An acyl carrier protein offers a binder an awkward piece of chemistry: a small, acidic surface on which nonpolar patches lie right beside charged and polar groups. A partner has to cover the hydrocarbon while still satisfying the polar atoms that it takes away from water. Our target is such a protein, from Actinomycetota, and our binder is a nanobody. Every structure and binding outcome here is a computed prediction, and none comes from an experiment.

The target sequence is: MALSQADVLAGIKEIVEEVAGIPAASIELDKNFTEDLEVDSLSMVEVVVACEERFGVKIPDEKVTELATVGDAVNFIVNAAA

The starting nanobody is: EVQLVESGGGLVQPGGSLRLSCAASGFTFRSYTMAWFRQAPGKEREFVAESNTDGRTSYGASVVGRFTMSRDDSKNTVYLQMNSLRAEDTAVYYCAAFNFGYGPSGKEYWGQGTLVTVSS

Structure prediction before any mutation:
């Protein structure tokens, strides 16, 4: 069963808020995790782990650096679950 | 200017039905994924339903089998048919539009919400 783009986005917002303390309202599709949201590399690892658990996907470490924006993460997760 | 206007909320008895509408303007409707979310008092916003640009629909686990989302591209409107309503469905229901396009830029728009109260 394929994941919903909107549900994945909502889940990412919850995870980033919980892990990095960034208000969910500030987290939008066009925001860069490191440059706009200032998520540090340790928090990013924790975000990735939480995403893998929540959505049932695997995110290889080498792919993490390629997920620049929130929208990139949504697209990767939805495609990985297909 | 982008507008998403929800309507159709109200008070309904448990087991009842209600149909929500969301009229959209100010963007190319058929290029956006349309979705319904809801938020009960004191709770986080919860995904309800999605209708993407290729016609697929998806539902949250708590509503699957009871709610049906549809879209009418000729009227720039989405609908949420809610059947077998329960007290736990009480929430403000939000219409949302997302452009999950290629590349880093994405757009999202939200309506102001319409209240649904399920109470005996």
């Amino acid at each position: 069963m394929a994941l919903s783009q909107a549900d994945v986005l909502a889940g990412i917002k919850e995870i980033v808020e919980e892990v990095a303390g960034i208000p969910a309202a500030s987290i939008e599709l066009d925001k860069n995790f490191t440059e706009d949201l200032e998520v540090d590399s340790l928090s990013m690892v924790e975000v990735v782990v939480a995403c893998e658990e929540r959505f049932g996907v695997k995110i290889p470490d080498e792919k993490v650096t390629e997920l620049a924006t929130v929208g990139d993460a949504v697209n990767f997760i939805v495609n990985a679950a297909a | 200017e982008v507008q998403l206007v929800e309507s159709g909320g109200g008070l309904v008895q448990p087991g009842g039905s209600l149909r929500l509408s969301c009229a959209a303007s100010g963007f190319t409707f058929r290029s956006y994924t349309m979705a319904w979310f809801r938020q009960a008092p004191g709770k986080e916003r919860e995904f309800v339903a999605e209708s993407n640009t290729d016609g697929r629909t998806s539902y949250g686990a708590s509503v699957v089998g009871r709610f049906t989302m549809s879209r009418d591209d000729s009227k720039n409107t989405v609908y949420l048919q809610m059947n077998s309503l329960r007290a736990e469905d009480t929430a403000v229901y939000y219409c949302a539009a997302f452009n999950f396009g290629y590349g880093p830029s994405g757009k999202e728009y939200w309506g102001q919400g319409t209240l649904v109260t399920v109470s005996s």

Residues are numbered sequentially along each chain, without an antibody numbering scheme. In the starting model, the nanobody's framework residues Phe37 and Phe47 lie against the target helix bearing Ala6, Asp7 and Ala10. Glu50 in CDR2 hydrogen-bonds near the start of that helix. From CDR3, Phe98 and Phe100 cover nonpolar target residues, and Glu108 forms a salt bridge with target Lys13. Each step makes a mutation in the nanobody and compares the result with the reference, meaning the best design so far.

We begin in CDR2 with p.Ser58Gly, and this variant is predicted to engage the target more strongly than the starting design. Serine only grazes target Ser4, and glycine does the same. The new contacts appear in CDR3, where the backbone of Gly103 hydrogen-bonds to target Asp72 and Glu108 hydrogen-bonds to the backbone of target Leu29. Removing a side chain may let the nanobody settle a little differently against the target. The mutation is carried forward.

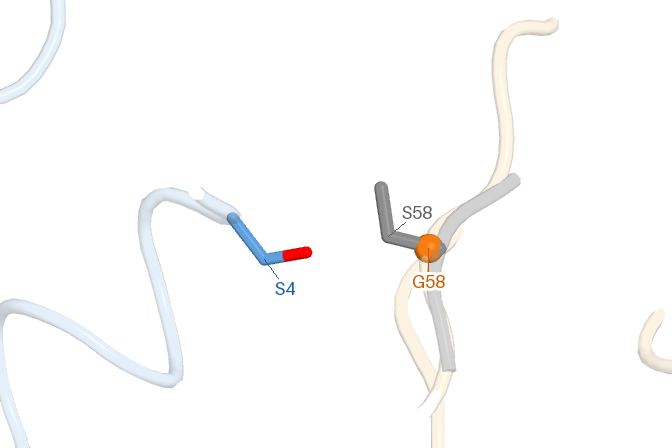
The p.Ser58Gly site beside target Ser4, with the old side chain in gray, the new one in orange and target residues in blue. Each close-up shows one of several predicted models, with close polar atoms joined by dashes; a bond that most other predictions lack is treated as absent in the text.

The next step, p.Tyr102Pro in CDR3, is a keeper, with better predicted binding. Tyrosine makes only glancing contact with target Asp72 and Asn75, and proline retains just the touch on Asp72, so the contacts do not explain the gain. Proline restricts backbone rotation and may hold the loop in a useful shape. The reference now carries Gly58 and Pro102.

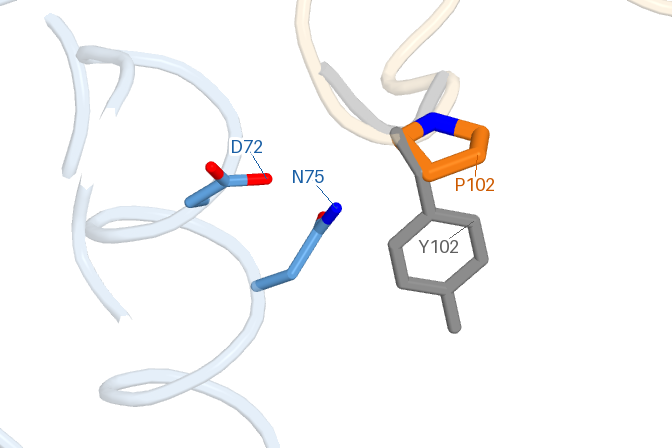
The p.Tyr102Pro site with target Asp72 and Asn75.

With p.Gly101Glu in place, predicted binding stays about level. The glycine brushes target Asn75, whereas the glutamate finds no lasting partner. Its charge probably stays in water, where it neither helps nor costs much. The reference keeps glycine.

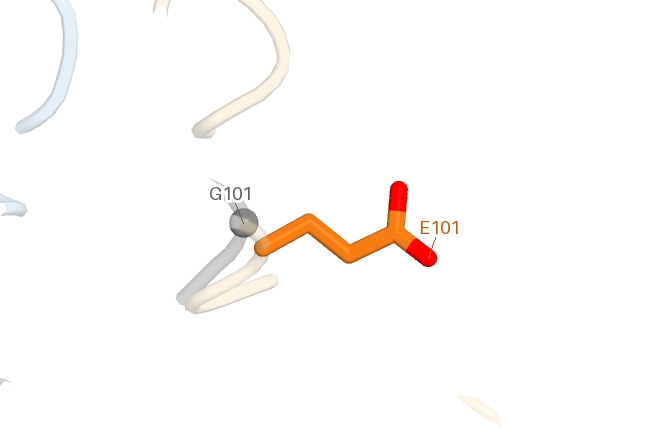
The p.Gly101Glu site, with no target residue near enough to be drawn.

If p.Glu50Asp is made, the nanobody is expected to bind far worse. In the reference, Glu50 rests against target Ser4 and Gln5 and hydrogen-bonds to the backbone of Gln5 and Ala6. Aspartate instead hydrogen-bonds to Ser4 and rests on Ala6, giving up those backbone bonds. The first turn of a helix has exposed NH groups that suit a carboxylate well, and a side chain shorter by one methylene apparently cannot reach them. Equal charge does not make two residues interchangeable, and Glu50 stays.

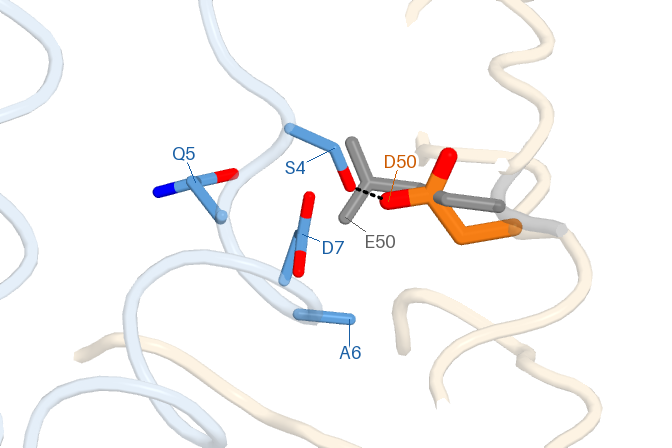
The p.Glu50Asp site with target Ser4, Gln5, Ala6 and Asp7.

For p.Phe100Leu, engagement with the target is predicted to fade sharply. The CDR3 phenylalanine lies against target Gln5, Leu9, Leu29 and Val74, and its backbone hydrogen-bonds to Asn75. Leucine keeps most of this and also packs against Asn75, while the nanobody's Glu108 gains contact with Leu29. Only Leu9 drops out, which seems little for so large a penalty. A broad, flat ring may fill this space in a way that a branched chain cannot. Phe100 is retained.

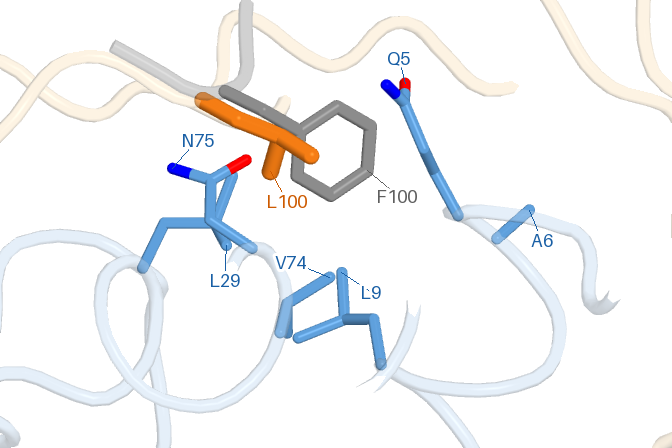
The p.Phe100Leu site with target Gln5, Ala6, Leu9, Leu29, Val74 and Asn75.

Set against the reference, p.Gly103His roughly matches it in predicted binding. The backbone of Gly103 hydrogen-bonds to target Thr69 and Asp72, while histidine holds no persistent contact. The bonds from Phe100 to target Asn75 and from Glu108 to target Leu29 also disappear. In exchange, Phe100 reaches target Ala6, and framework Glu44 no longer sits near the like charge of target Glu17. Losses and gains may cancel, or these hydrogen bonds may be worth less than they appear. The reference is unchanged.

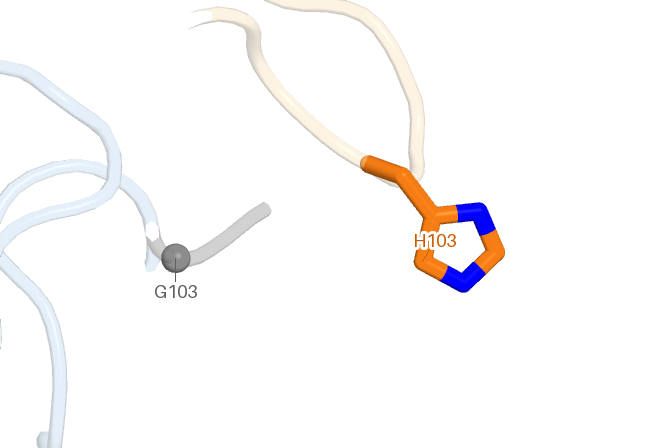
The p.Gly103His site, with the old binder laid onto the new pose and no target residue within drawing range.

The p.Asn99Gly variant is predicted to engage the target far less strongly than the reference, and it cannot be placed on the target with confidence. Asn99 only skims target Leu29, so direct contact is a poor explanation. It does sit between two CDR3 residues that cover the nonpolar patch, and a flexible glycine there might loosen both. We keep the asparagine.

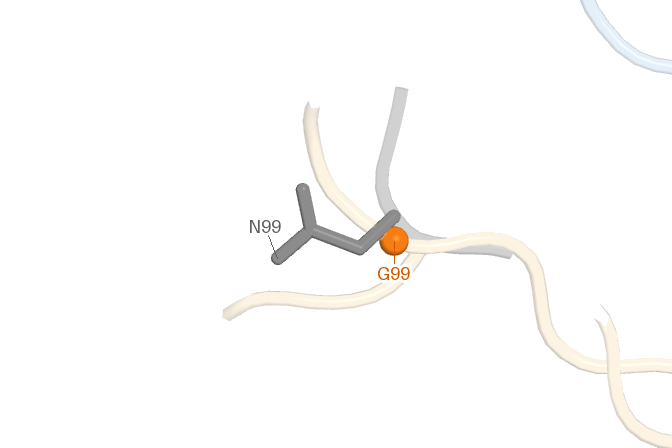
The p.Asn99Gly variant laid onto the earlier design's pose, with no target residue close enough to show.

Next comes p.Phe98Leu, which is modelled to bind better and is kept. Leucine covers the same target residues as phenylalanine: Ala6, Leu9 and Leu29. Nearby, Glu108 gains packing against target Leu29, and Phe100 loses its contact with target Leu9. The smaller aliphatic side chain plausibly fits this aliphatic patch with less crowding. Notice that the same chemical swap has opposite predicted effects at positions 98 and 100, and that Phe100 can lose Leu9 without harm. The reference now carries Gly58, Leu98 and Pro102.

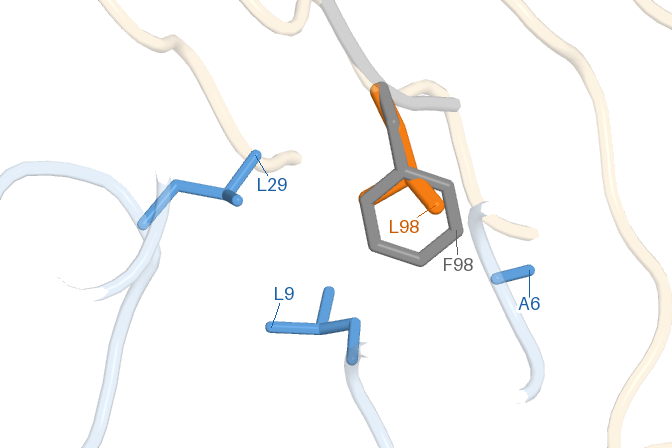
The p.Phe98Leu site with target Ala6, Leu9 and Leu29.

With p.Lys107Phe in place, predicted binding falls steeply. Both side chains have only marginal contact with target Leu29, but the variant sits differently on the target. Leu98 comes away from Leu29, and the backbone of Gly103 loses target Thr69 and Asp72. The ring therefore earns no new packing and seems to disturb the seating of CDR3. Losing a positive charge near an acidic protein may also count, although the lysine forms no salt bridge with it. Lys107 remains.

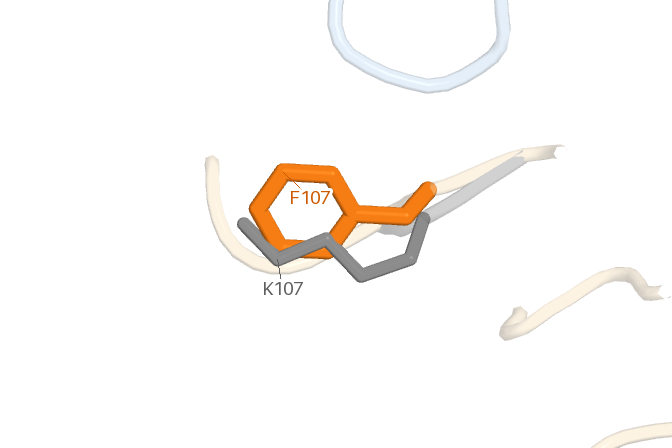
The p.Lys107Phe site, where no target residue lies close enough to be drawn.

If p.Gly101Glu is made again, now alongside Leu98, the nanobody is expected to bind about as well as the reference. As before, a faint touch on target Asn75 gives way to a side chain without a stable partner. The position tolerates glutamate in both backgrounds, and with nothing gained we stay with glycine.

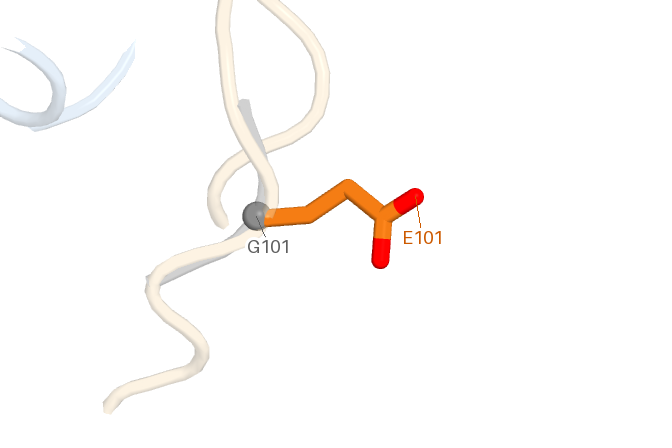
The p.Gly101Glu site in the Leu98 background, with no target residue in drawing range.

For p.Phe100Glu, predicted engagement fades drastically, and no reliable bound arrangement emerges. The phenylalanine it replaces covers target Gln5, Leu29 and Val74. A carboxylate in that spot would have to shed water against largely nonpolar neighbours with no positive charge to compensate, which is a likely reason for the result. The mutation is discarded.

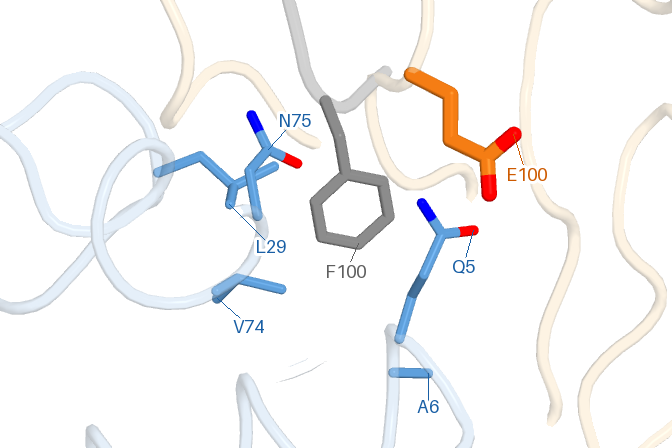
The p.Phe100Glu variant laid onto the earlier design's pose, with target Gln5, Ala6, Leu29, Val74 and Asn75.

Back in CDR2, p.Asn52Tyr underperforms the reference by a wide margin in the prediction. Asparagine hardly meets target Gln5, while tyrosine packs against it and hydrogen-bonds to its backbone. However, Thr33 in CDR1 loses its hydrogen bond to Gln5, and Glu50 loses both its packing and its backbone bond there, picking up target Ser4 instead. Glu44 now presses on target Glu14, and Glu108 comes near target Glu28, each an acid beside an acid. The bulky ring seems to win its contacts by displacing better ones, so Asn52 stays.

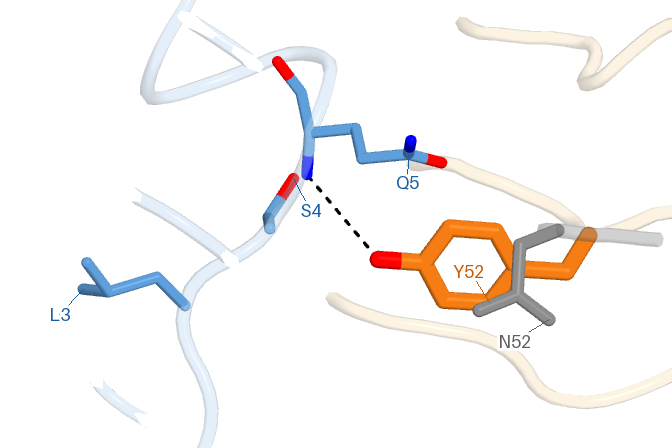
The p.Asn52Tyr site with target Leu3, Ser4 and Gln5.

The p.Phe100Pro variant is computed to engage the target less strongly than the reference. Proline still meets target Gln5 and Val74 and adds packing against Gly71 and Asn75, but it loses Leu29 and the backbone hydrogen bond to Asn75. Proline has no backbone NH to donate, and its small ring covers less surface. Leucine, glutamate and proline all fall short here, which suggests that the site prefers a large aromatic side chain. Phe100 is kept.

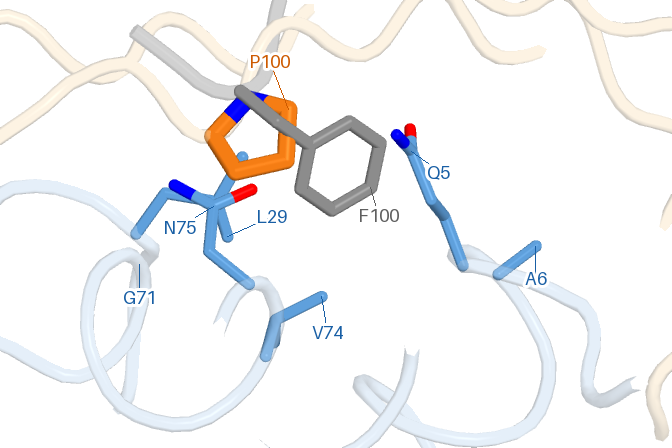
The p.Phe100Pro site with target Gln5, Ala6, Leu29, Gly71, Val74 and Asn75.

The following step, p.Pro102Lys, is predicted to bind worse and is dropped. A lysine near target Asp72 could in principle form a salt bridge, but it merely grazes that residue, just as proline does. Since proline fares better than both tyrosine and lysine without making more contact, its contribution is probably to the shape of the loop.

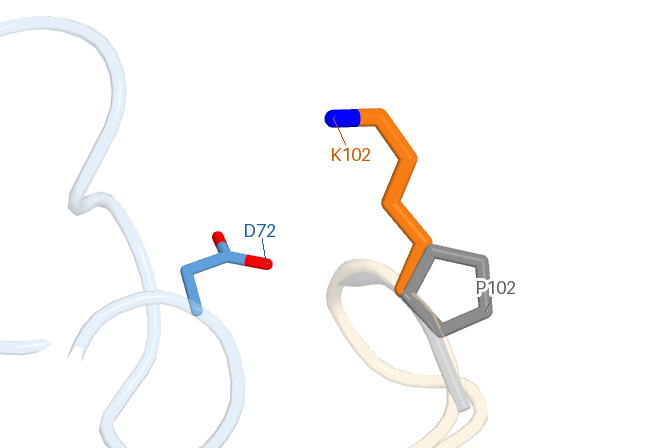
The p.Pro102Lys site with target Asp72.

With p.Glu108Thr in place, predicted binding falls a long way, and the model gives no dependable placement. In the reference, Glu108 pairs with target Lys13, packs against Glu28 and Leu29, and hydrogen-bonds to the backbone of Leu29. Threonine is short and neutral, so it cannot form the salt bridge and probably cannot span the other contacts. The glutamate is retained.

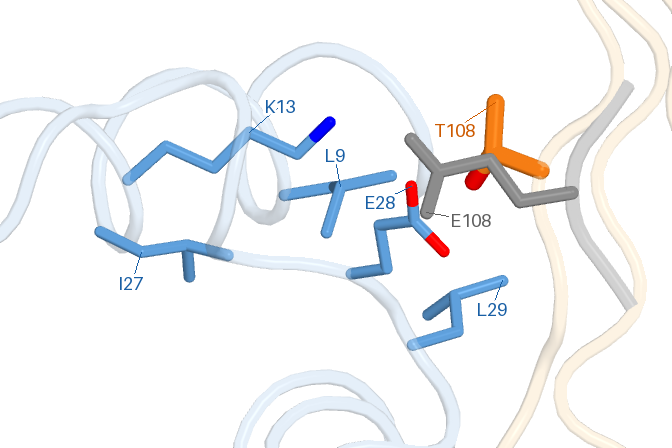
The p.Glu108Thr variant laid onto the earlier design's pose, with target Leu9, Lys13, Ile27, Glu28 and Leu29.

If p.Gly58Ala is made, the nanobody is expected to bind worse. Alanine brushes target Ser4 as glycine does, and Glu50 even gains a hydrogen bond to Ser4, so the contacts offer no clear cause. Glycine does better than both serine and alanine, which hints that this position needs either the room or the backbone freedom of having no side chain. Gly58 stays.

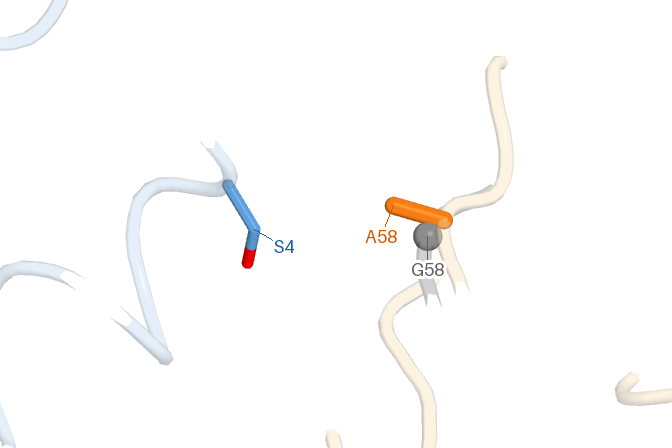
The p.Gly58Ala site with target Ser4.

For p.Gly106Ser, engagement is predicted to weaken. Glycine lightly touches target Leu29 and Asp30. Serine packs against Leu29, but the backbone of Gly103 loses its hydrogen bond to target Thr69. That loss is unlikely to be the whole story, since p.Gly103His gives up the same bond at no net cost. The added side chain may push CDR3 out of its preferred path. The reference keeps Gly106.

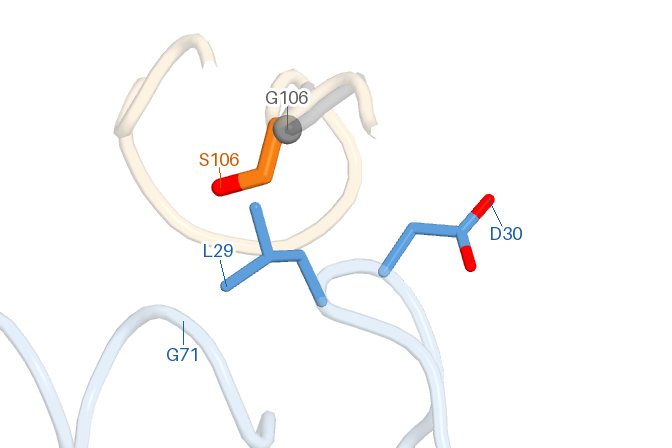
The p.Gly106Ser site with target Leu29, Asp30 and Gly71.

The best design overall combines p.Ser58Gly, p.Phe98Leu and p.Tyr102Pro. It is predicted to bind far better than the starting nanobody, although its modelled interface carries only moderate confidence.

Its sequence is: EVQLVESGGGLVQPGGSLRLSCAASGFTFRSYTMAWFRQAPGKEREFVAESNTDGRTGYGASVVGRFTMSRDDSKNTVYLQMNSLRAEDTAVYYCAALNFGPGPSGKEYWGQGTLVTVSS

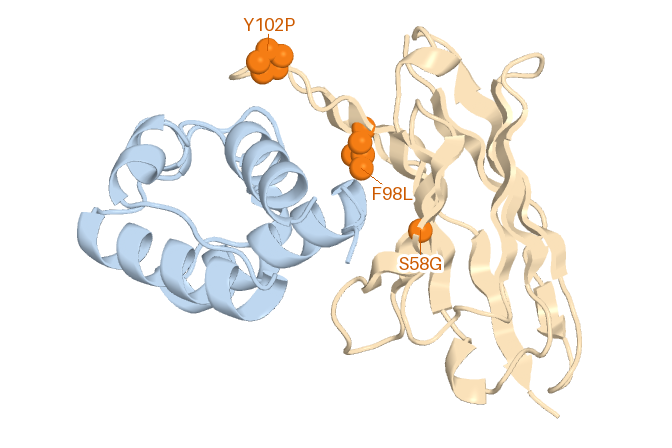
The whole final complex, with the target in pale blue, the binder in pale orange and the side chains that differ from the start as orange spheres.

What does this target want from a binder? The predictions favor a nonpolar centre of well-matched shape: leucine at nanobody position 98 over target Ala6, Leu9 and Leu29, and phenylalanine at 100 over target Gln5, Leu29 and Val74. They favor a full-length glutamate on either side, Glu50 at the backbone of target Gln5 and Ala6, and Glu108 at target Lys13 and Leu29. Framework Phe37 and Phe47 and the hydrogen bond from Thr33 to target Gln5 add to the modelled interface, though these positions are untested, as is Glu44 with its acidic target neighbours Glu14 and Glu17.

Around that core, the predictions favor glycine at 58 and 106, proline at 102, asparagine at 52 and 99, and lysine at 107, even though each hardly contacts the target. Positions 101 and 103 accept the larger residues tried, without benefit. The changes to avoid are shortening either anchoring glutamate, trading the ring at 100 for a smaller or charged side chain, loosening the loop at 99, and adding aromatic bulk at 52 or 107.